The target was a MaoC-like dehydratase from Viridibacillus, possibly just one domain of the full protein. The binding site combined a strand available for backbone pairing with a neighbouring patch of helices and loops, where hydrophobic side chains sat among polar ones.

Target sequence: MSFKAGMTSDFFYVTVKHQDIQNFARSIQNKNPLHFDVHKAKNAGFPNLLAPPTYPILFWQIAKLDWLDQLDVPLIHGEQKFNYIKPIVAGDTYICKIYLKEVKKKQGSTGLLWILKHVLEGYQNDELSFTSETTLIIREFQGNEVD

Starting 72-residue minibinder: MNFLEIFALQAAKELEKIILKNPKEIIEKIKKNGSATITSKIGDIEFKFKFSVDENGVVSLSFRPKDLEDYL

Predicted complex (target, then binder):
């Protein structure tokens, strides 16, 4: 296995739709009215229906990630971090990319651990609007050839 | 079923539940300490959930398993 900092997806578009926000909020059993009622979201000061703060997790399904997509080994989810310059609301379109920011190797008891920090960047009007940082961990067992 | 997708949804659910349960406590801790950290379990795995707002108003939310060496 070989990973190098700077590996990146192509840019991809995400359009945030009212129904998609509500569907996601239901799937995580979040009942906050800000994610269901535009009127309440606007009264709270948002320009439209507010996405839950964990919403960018779904954007990974859109990207093509050459260094991950070819792997046939379990990916362990480590740390997840969301950083918001601006909230995500219905009606917005983002230009996004995902890149591998940091690659670490650590010797574990059963072999090597690869610690892979990814950054998803969401741009609106040529300005960064939010980031989502995802650390993935891959175990590489020593002593046997990888199938 | 994609394991990453299932795990991320479960952790997202817990993060959102923490926010809704006691938002005033989270805000008070951020005002006093710059951040709020809350530990909670998903099944048998303990997670740290962290919330902060920086001097530019950037809002950050994170979660991680407490012990990473032998975790799923």
């Amino acid at each position: 296995m070989s990973f190098k900092a700077g590996m990146t997806s192509d840019f991809f578009y995400v359009t945030v739709k009212h129904q998609d926000i509500q569907n996601f909020a239901r799937s995580i059993q979040n009942k906050n009215p800000l994610h269901f009622d535009v009127h309440k979201a606007k009264n709270a000061g948002f320009p439209n229906l507010l996405a839950p703060p964990t919403y960018p997790i779904l954007f990974w399904q859109i990207a093509k990630l050459d260094w991950l997509d070819q792997l046939d080994v379990p990916l362990i989810h480590g740390e997840q971090k969301f950083n918001y310059i601006k909230p995500i609301v219905a009606g917005d379109t983002y230009i996004c990319k995902i890149y591998l920011k940091e690659v670490k190797k650590k010797q574990g008891s059963t072999g090597l651990l690869w610690i892979l920090k990814h950054v998803l960047e969401g741009y609106q009007n040529d300005e960064l609007s939010f980031t989502s940082e995802t650390t993935l961990i891959i175990r590489e067992f020593q002593g046997n050839e990888v199938d | 079923m994609n394991f990453l997708e299932i795990f991320a949804l479960q952790a997202a659910k817990e993060l959102e539940k923490i926010i809704l349960k006691n938002p005033k406590e989270i805000i008070e801790k951020i005002k006093k300490n710059g951040s709020a950290t809350i530990t909670s379990k998903i099944g048998d795995i303990e997670f740290k959930f962290k919330f902060s707002v920086d001097e530019n108003g950037v809002v950050s939310l994170s979660f991680r398993p407490k012990d990473l060496e032998d975790y799923l």

Every structure described here, and every gain, loss or tie, was computed rather than measured.

The binder's third strand paired with target Q80, F82 and Y84, while its first helix lay across target I28, T54 and I57. Each step mutated the best design so far, which I call the parent, and was judged against it. Mutated positions always belong to the binder.

Step 1 changed L to I at position 9 and S to H at position 62. Once these were introduced, the design became a weaker binder in the prediction. In the helix, residue 9 traded target F24 for I28. On the strand, the histidine kept the serine's contact with target K81 and added a hydrogen bond to E79. That bond evidently wasn't enough, perhaps because binder E16 and L20 lost touch with target P52 and N32.

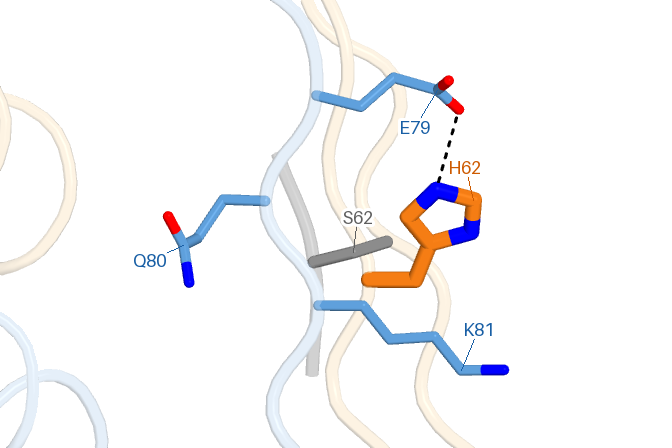
S to H at position 62 near target E79, Q80 and K81, with the old side chain gray, the new one orange and target residues blue. In every panel, a dashed line is a polar contact in that particular model; the discussion ignores those that don't recur across predictions.

Step 2 combined F to Y at position 7, L to S at 15, F to N at 63 and L to M at 72. With these, the predicted association seemed to deteriorate sharply. Helix residues 7 and 15 let go of target H77 and T54, respectively. The asparagine preserved the strand pairing with target Q80, and the methionine found I115. Stripping hydrophobic bulk from both helix and strand was a plausible cause.

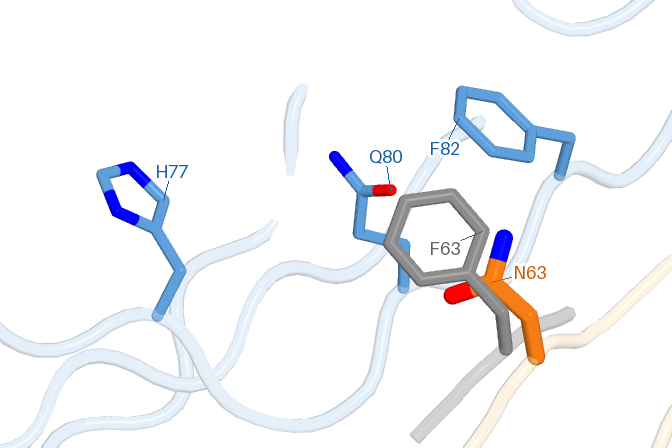
F to N at position 63, with target H77, Q80 and F82.

Step 3 made V to I at position 58, S to T at 62, F to Q at 63 and L to F at 72. This variant was predicted to bind about as strongly as the parent, which stayed in place. Residue 58 moved from target N83 to I85, the threonine reached E79 as well as K81, and the glutamine hydrogen-bonded to Q80. The new phenylalanine settled against target G78, E79 and T135. Binder K13 lost its hydrogen bond to target Q29, so gains and losses may have cancelled.

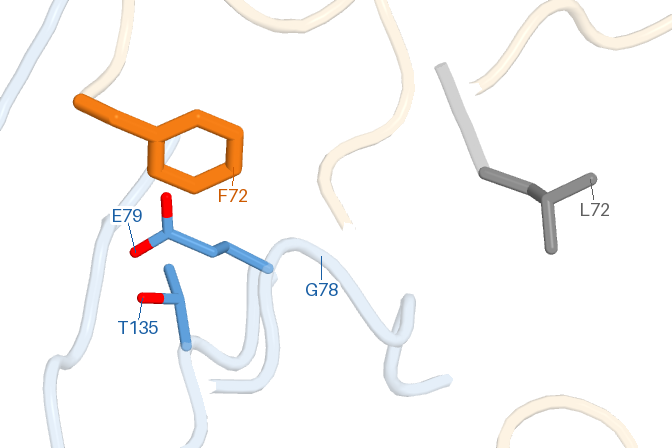
L to F at position 72, the old binder overlaid on the new pose, with target G78, E79 and T135.

Step 4 changed A to T at position 8 and A to L at position 12. Relative to the parent, the pair seemed to favor complex formation in the model. Both sat on the helix face turned toward the target. Residue 8 exchanged contact with target I57 for a hydrogen bond to H77, and residue 12, which had reached only T54, now also met I57 and F82. The alanines had probably left room that a hydroxyl beside the histidine and a larger hydrophobic group could use. Binder F3 also engaged target I57 and H77. This became the parent, with the credit shared between both mutations.

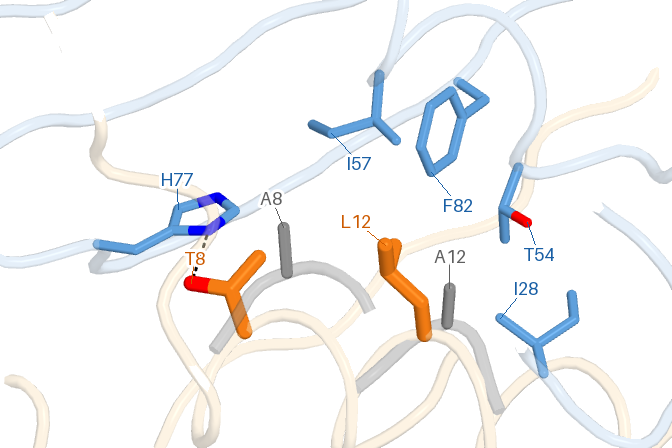
A to L at position 12 and A to T at position 8, with target I28, T54, I57, H77 and F82.

Step 5 was F to N at position 3 and E to T at position 16. The model's verdict was essentially unaltered binding, so the parent stayed. F3, in the binder's opening loop, had nestled among target I57, W60, H77, T134 and L136, and asparagine kept none of that. E16 had hydrogen-bonded to target N30 and to both the side chain and backbone of T54, whereas threonine merely touched N30. Binder L12 picked up target F24 and I28, but the contacts don't really explain the tie.

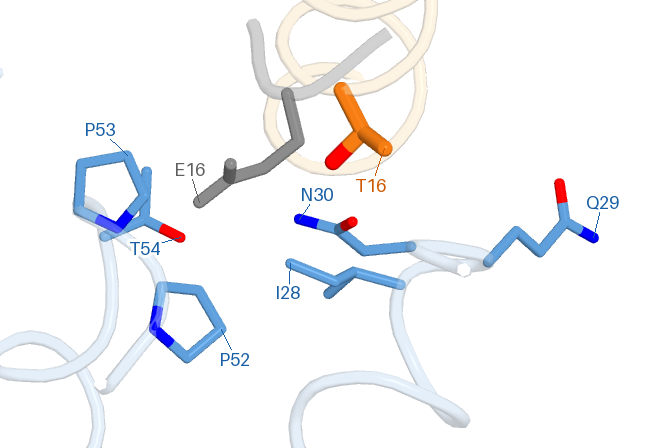
E to T at position 16, with target I28, N30, P53 and T54.

Step 6 changed I to V at position 19 and V to M at position 58. Once both were in, predicted binding weakened. The shorter helix residue lost a faint contact with target P53, while methionine lay against N83 just as valine had. The likelier cost was indirect: binder L12 shifted away from target I57 and F82 toward F24 and I28, and binder L15 left T54.

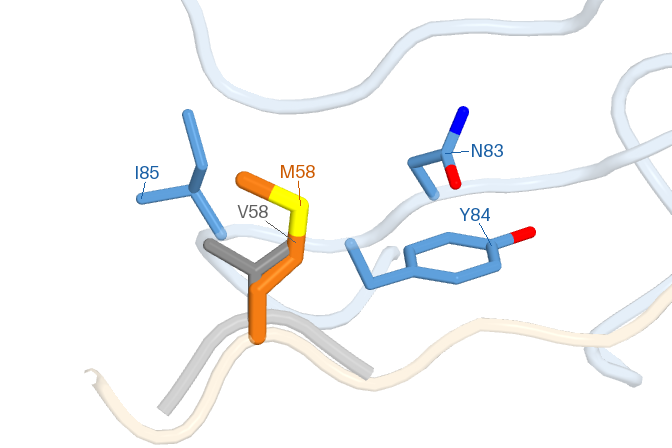
V to M at position 58, with target N83, Y84 and I85.

Step 7 made E to D at position 5 and E to I at position 16. With these, the modelled association seemed to deteriorate. Loop residue 5 gave up only a marginal contact with target L75. Isoleucine at 16 still touched target N30 and P53, but a hydrocarbon side chain cannot accept the glutamate's hydrogen bonds, which may have contributed.

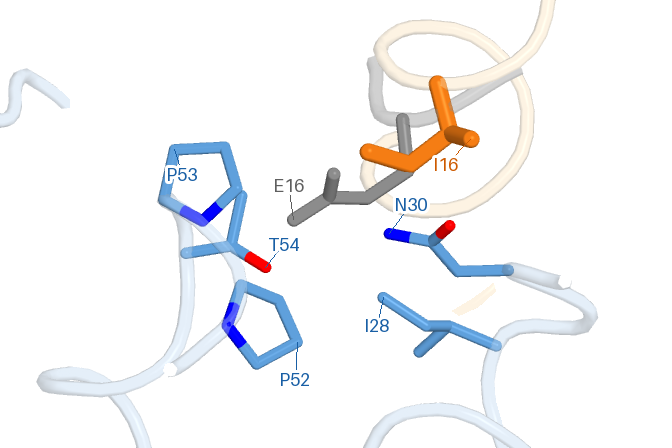
E to I at position 16, with target I28, N30, P53 and T54.

Step 8 paired E to Y at position 16 with V to L at position 59. This variant was predicted to bind much less strongly than the parent. Residue 59 kept its backbone pairing with target Y84. The tyrosine hydrogen-bonded to target N30 and the backbone of K31 and N32, but abandoned I28, P53 and T54. New hydrogen bonds along that loop apparently did not replace the original fit.

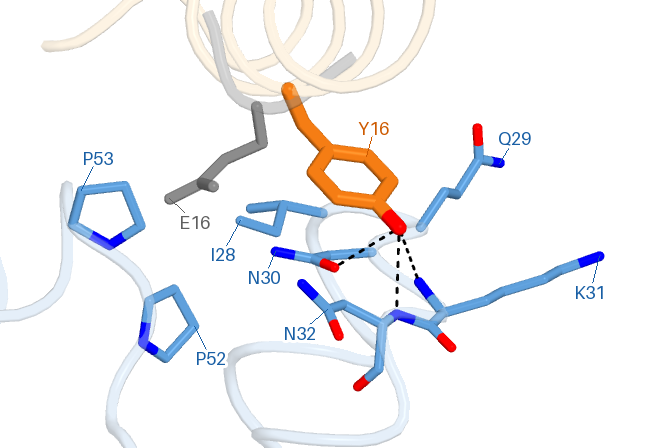
E to Y at position 16, with target I28, Q29, N30, K31, N32 and P53.

Step 9 changed K to Y at position 13 and F to Y at position 63. Relative to the parent, these seemed to leave computed complex formation unaffected, and were not kept. Residue 13 still covered target I28 and Q29 and added N30. Residue 63 retained target H77 and Q80, as suited a swap that preserved the ring.

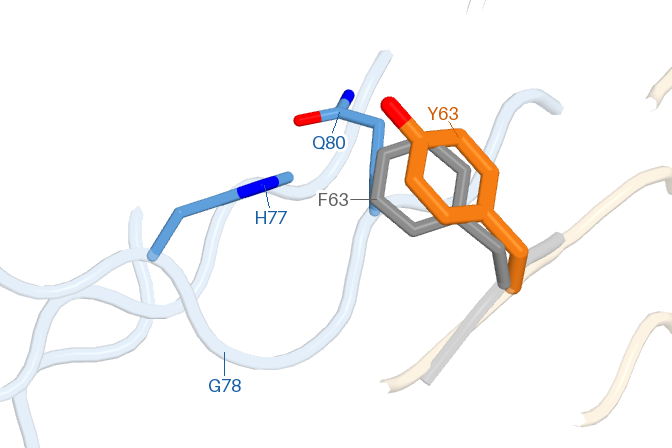
F to Y at position 63, with target H77, G78 and Q80.

Step 10 was F to H at position 3 and E to K at position 16. The model returned severely impaired binding. Histidine left the patch around target W60 and only grazed L75. Lysine lost the bonds to target N30 and T54, bonding to the backbone of Q29 instead. Step 5 had tolerated losses at both positions, so I suspect the replacements themselves mattered, particularly a long, positive hydrogen-bond donor where an acceptor had been.

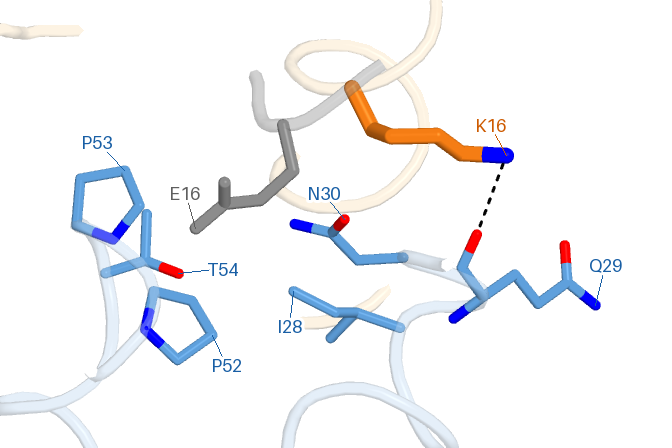
E to K at position 16, with target Q29, N30, P53 and T54.

Step 11 combined L to Y at position 20, L to I at 61, L to I at 68 and L to F at 72. Once these were introduced, the design was expected to be a weaker binder. Tyrosine loosened the helix's contact with target N32, and strand residue 61 lost Y84 while keeping its backbone pairing. Near the binder's C-terminus, residue 68 gained target G78 and I137, and residue 72 spread from I137 to I76, L113 and R139. Those peripheral gains apparently failed to offset losses nearer the centre, including binder L12's contact with target I57.

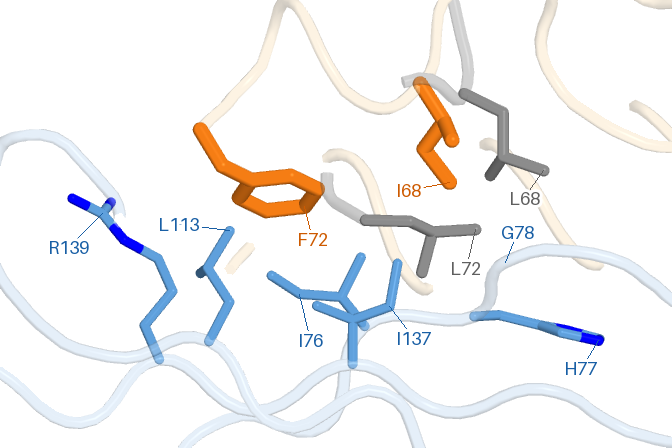
L to F at position 72 and L to I at position 68, the old binder overlaid on the new pose, with target I76, G78, L113, I137 and R139.

Step 12 made F to A at position 3, K to S at 13, L to F at 15 and S to A at 62. With this set, predicted association seemed to deteriorate. Residue 3 lost its whole hydrophobic patch, and serine at 13 kept target I28 but no longer reached Q29. Residue 15 still met target T54 and F82, and residue 62 still met K81. The shortened side chains at 3 and 13 were reasonable suspects, though neither was tested alone.

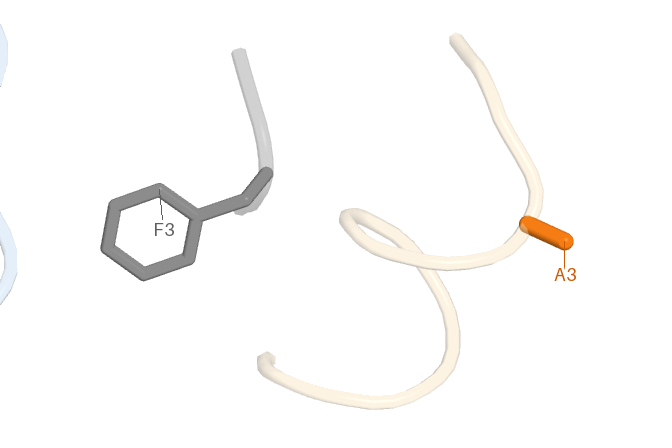
F to A at position 3, the old binder overlaid on the new pose, with no target residue near enough to draw.

Step 13 changed E to I at position 16 and S to E at position 62. The variant was predicted to bind far less strongly than the parent. Isoleucine touched target I28 and N30 but again made no hydrogen bonds. The new glutamate sat close to target E79, and repulsion between like charges could explain why this fared worse than step 7.

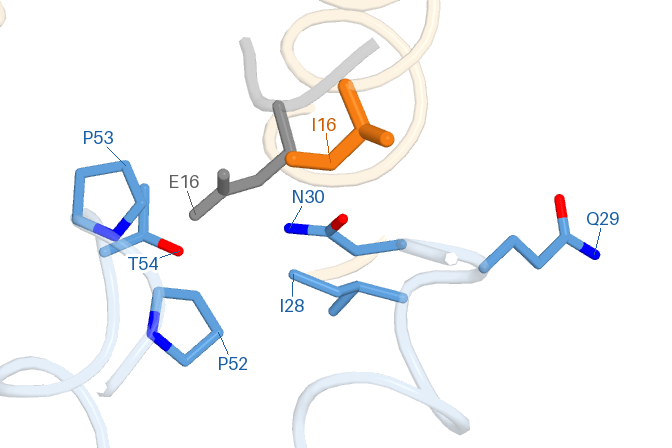
E to I at position 16, with target I28, Q29, N30 and T54.

Step 14 combined L to I at position 4, K to R at 13, I to L at 19 and D to P at 70. Relative to the parent, these seemed to favor modelled complex formation. Arginine kept target I28 and Q29 and hydrogen-bonded to Q29, a good use of its long, donor-rich side chain. Residue 70, previously without a steady contact, made a backbone hydrogen bond to target K106, and binder L72 made another to K104. Proline may have steadied that end of the chain. Residue 4 kept target I57 but lost Q61, and residue 19 still only brushed P53. All four were carried into the new parent, their individual contributions unresolved.

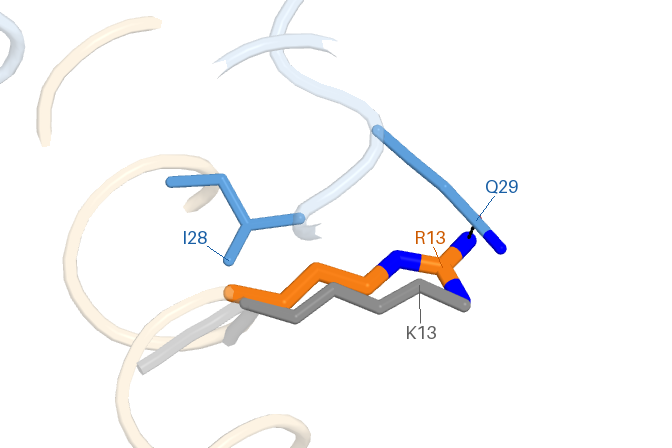
K to R at position 13, with target I28 and Q29.

Step 15 was R to Y at position 13 and S to Q at position 62. The computed result was impaired binding. Tyrosine covered target I28, Q29 and N30 without bonding to Q29. It had been tolerated in step 9, but there it replaced a lysine that also lacked the bond. Glutamine hydrogen-bonded to target E79, as histidine had in step 1, again with no net benefit.

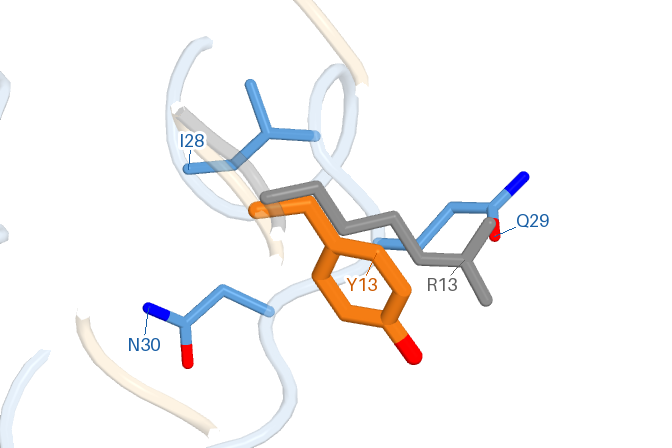
R to Y at position 13, with target I28, Q29 and N30.

Step 16 made M to L at position 1, S to A at 62, F to L at 63 and L to K at 68. Once these were in, the design became a much weaker binder in the model. Residue 1 lost light contacts around target W60, and alanine kept K81. Leucine at 63 held the strand pairing but lost target H77, while lysine at 68 left I137, a poor partner for a charged group. Binder F3 also lost target I57, W60 and T134, suggesting that hydrophobic contact suffered at both ends of the binder.

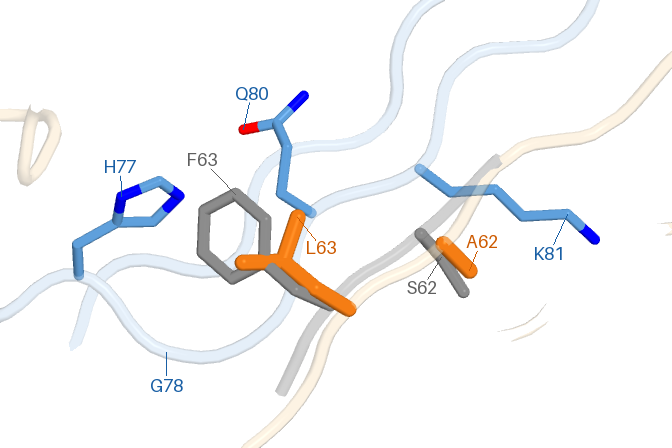
F to L at position 63 and S to A at position 62, with target H77, G78, Q80 and K81.

Step 17 combined N to K at position 2, L to K at 12, E to R at 16 and L to I at 72. With these, the computed association deteriorated badly. Residue 2 lost target L75, and residue 72 lost its backbone bond to K104. Lysine at 12 left target I57 and F82 for F24 and I28, bringing a charge into largely hydrophobic surroundings. Arginine at 16 replaced the glutamate's network with a bond to the backbone of target Q29. Both new helix charges were probably costly.

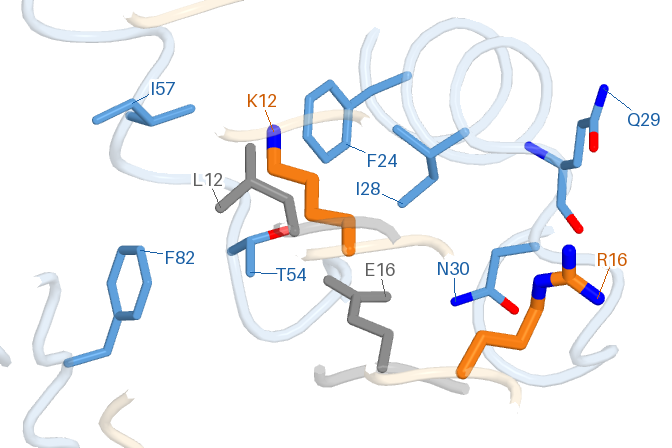
E to R at position 16 and L to K at position 12, with target F24, I28, Q29, N30, T54, I57 and F82.

Step 18 changed E to W at position 16, L to R at 20, F to T at 63 and P to Q at 70. This variant was expected to bind far less strongly than the parent. Tryptophan rested against target N30 and N32 without hydrogen bonds, and arginine lost N32. Threonine retained only the backbone pairing with target Q80, and glutamine lost the bond to K106. The binder also shifted on the target, so no single mutation could be blamed.

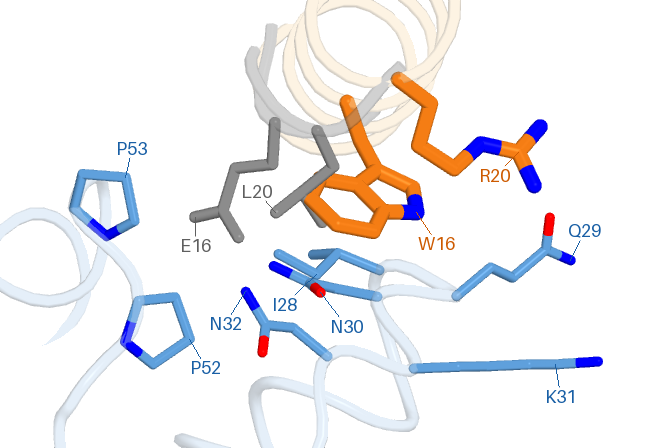
E to W at position 16 and L to R at position 20, with target I28, N30, N32 and P53.

Step 19 made L to F at position 9 and S to A at position 52. Relative to the parent, these seemed to leave predicted complex formation unaffected, and the parent stayed. Phenylalanine firmed up a slight contact with target I28, while residue 52, on the second strand, had no steady target contact in either form.

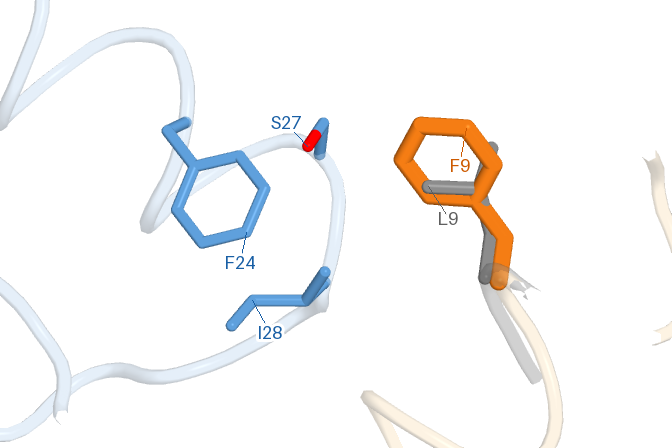
L to F at position 9, with target F24, S27 and I28.

The best design overall came from step 14 and was predicted to bind better than the start, with a confidently modelled interface. It carried I4, T8, L12, R13, L19 and P70.

Final sequence: MNFIEIFTLQALRELEKILLKNPKEIIEKIKKNGSATITSKIGDIEFKFKFSVDENGVVSLSFRPKDLEPYL

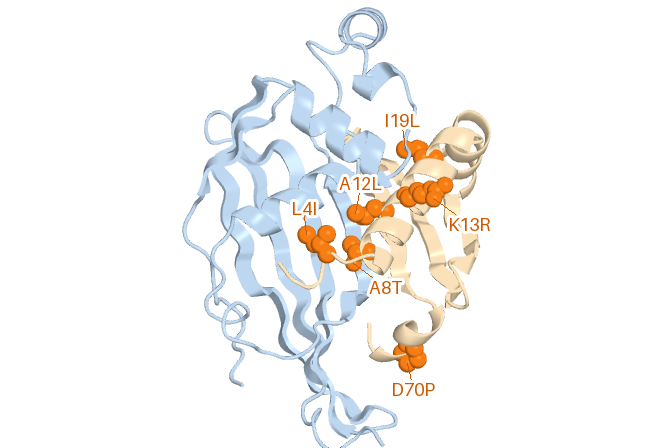
The whole final complex, with the target pale blue, the binder pale orange and side chains that differ from the start as orange spheres.

Since mutations always came in groups, the preferences at single positions remain inferences. The predictions favored a binder that paired residues 59, 61 and 63 with the target's strand and pressed a helix against the neighbouring patch. On that helix, they favored threonine at 8 for target H77, leucine at 12 for T54, I57 and F82, and arginine at 13 for Q29. Glutamate at 16, bonded to target N30 and T54, was the safest choice: a threonine variant tied, but every variant with a hydrophobic, aromatic or positive residue there fell behind.

On the strand, the predictions favored a small hydroxyl side chain at 62 and an aromatic ring at 63, although glutamine at 63 also appeared in a tie. At the ends, they favored keeping phenylalanine at 3 near target W60, leucine at 68 against I137 and proline at 70 near K106. They argued against an acid beside target E79, lysine at the hydrophobic positions 12 and 68, and giving up central contacts for extra ones at the rim.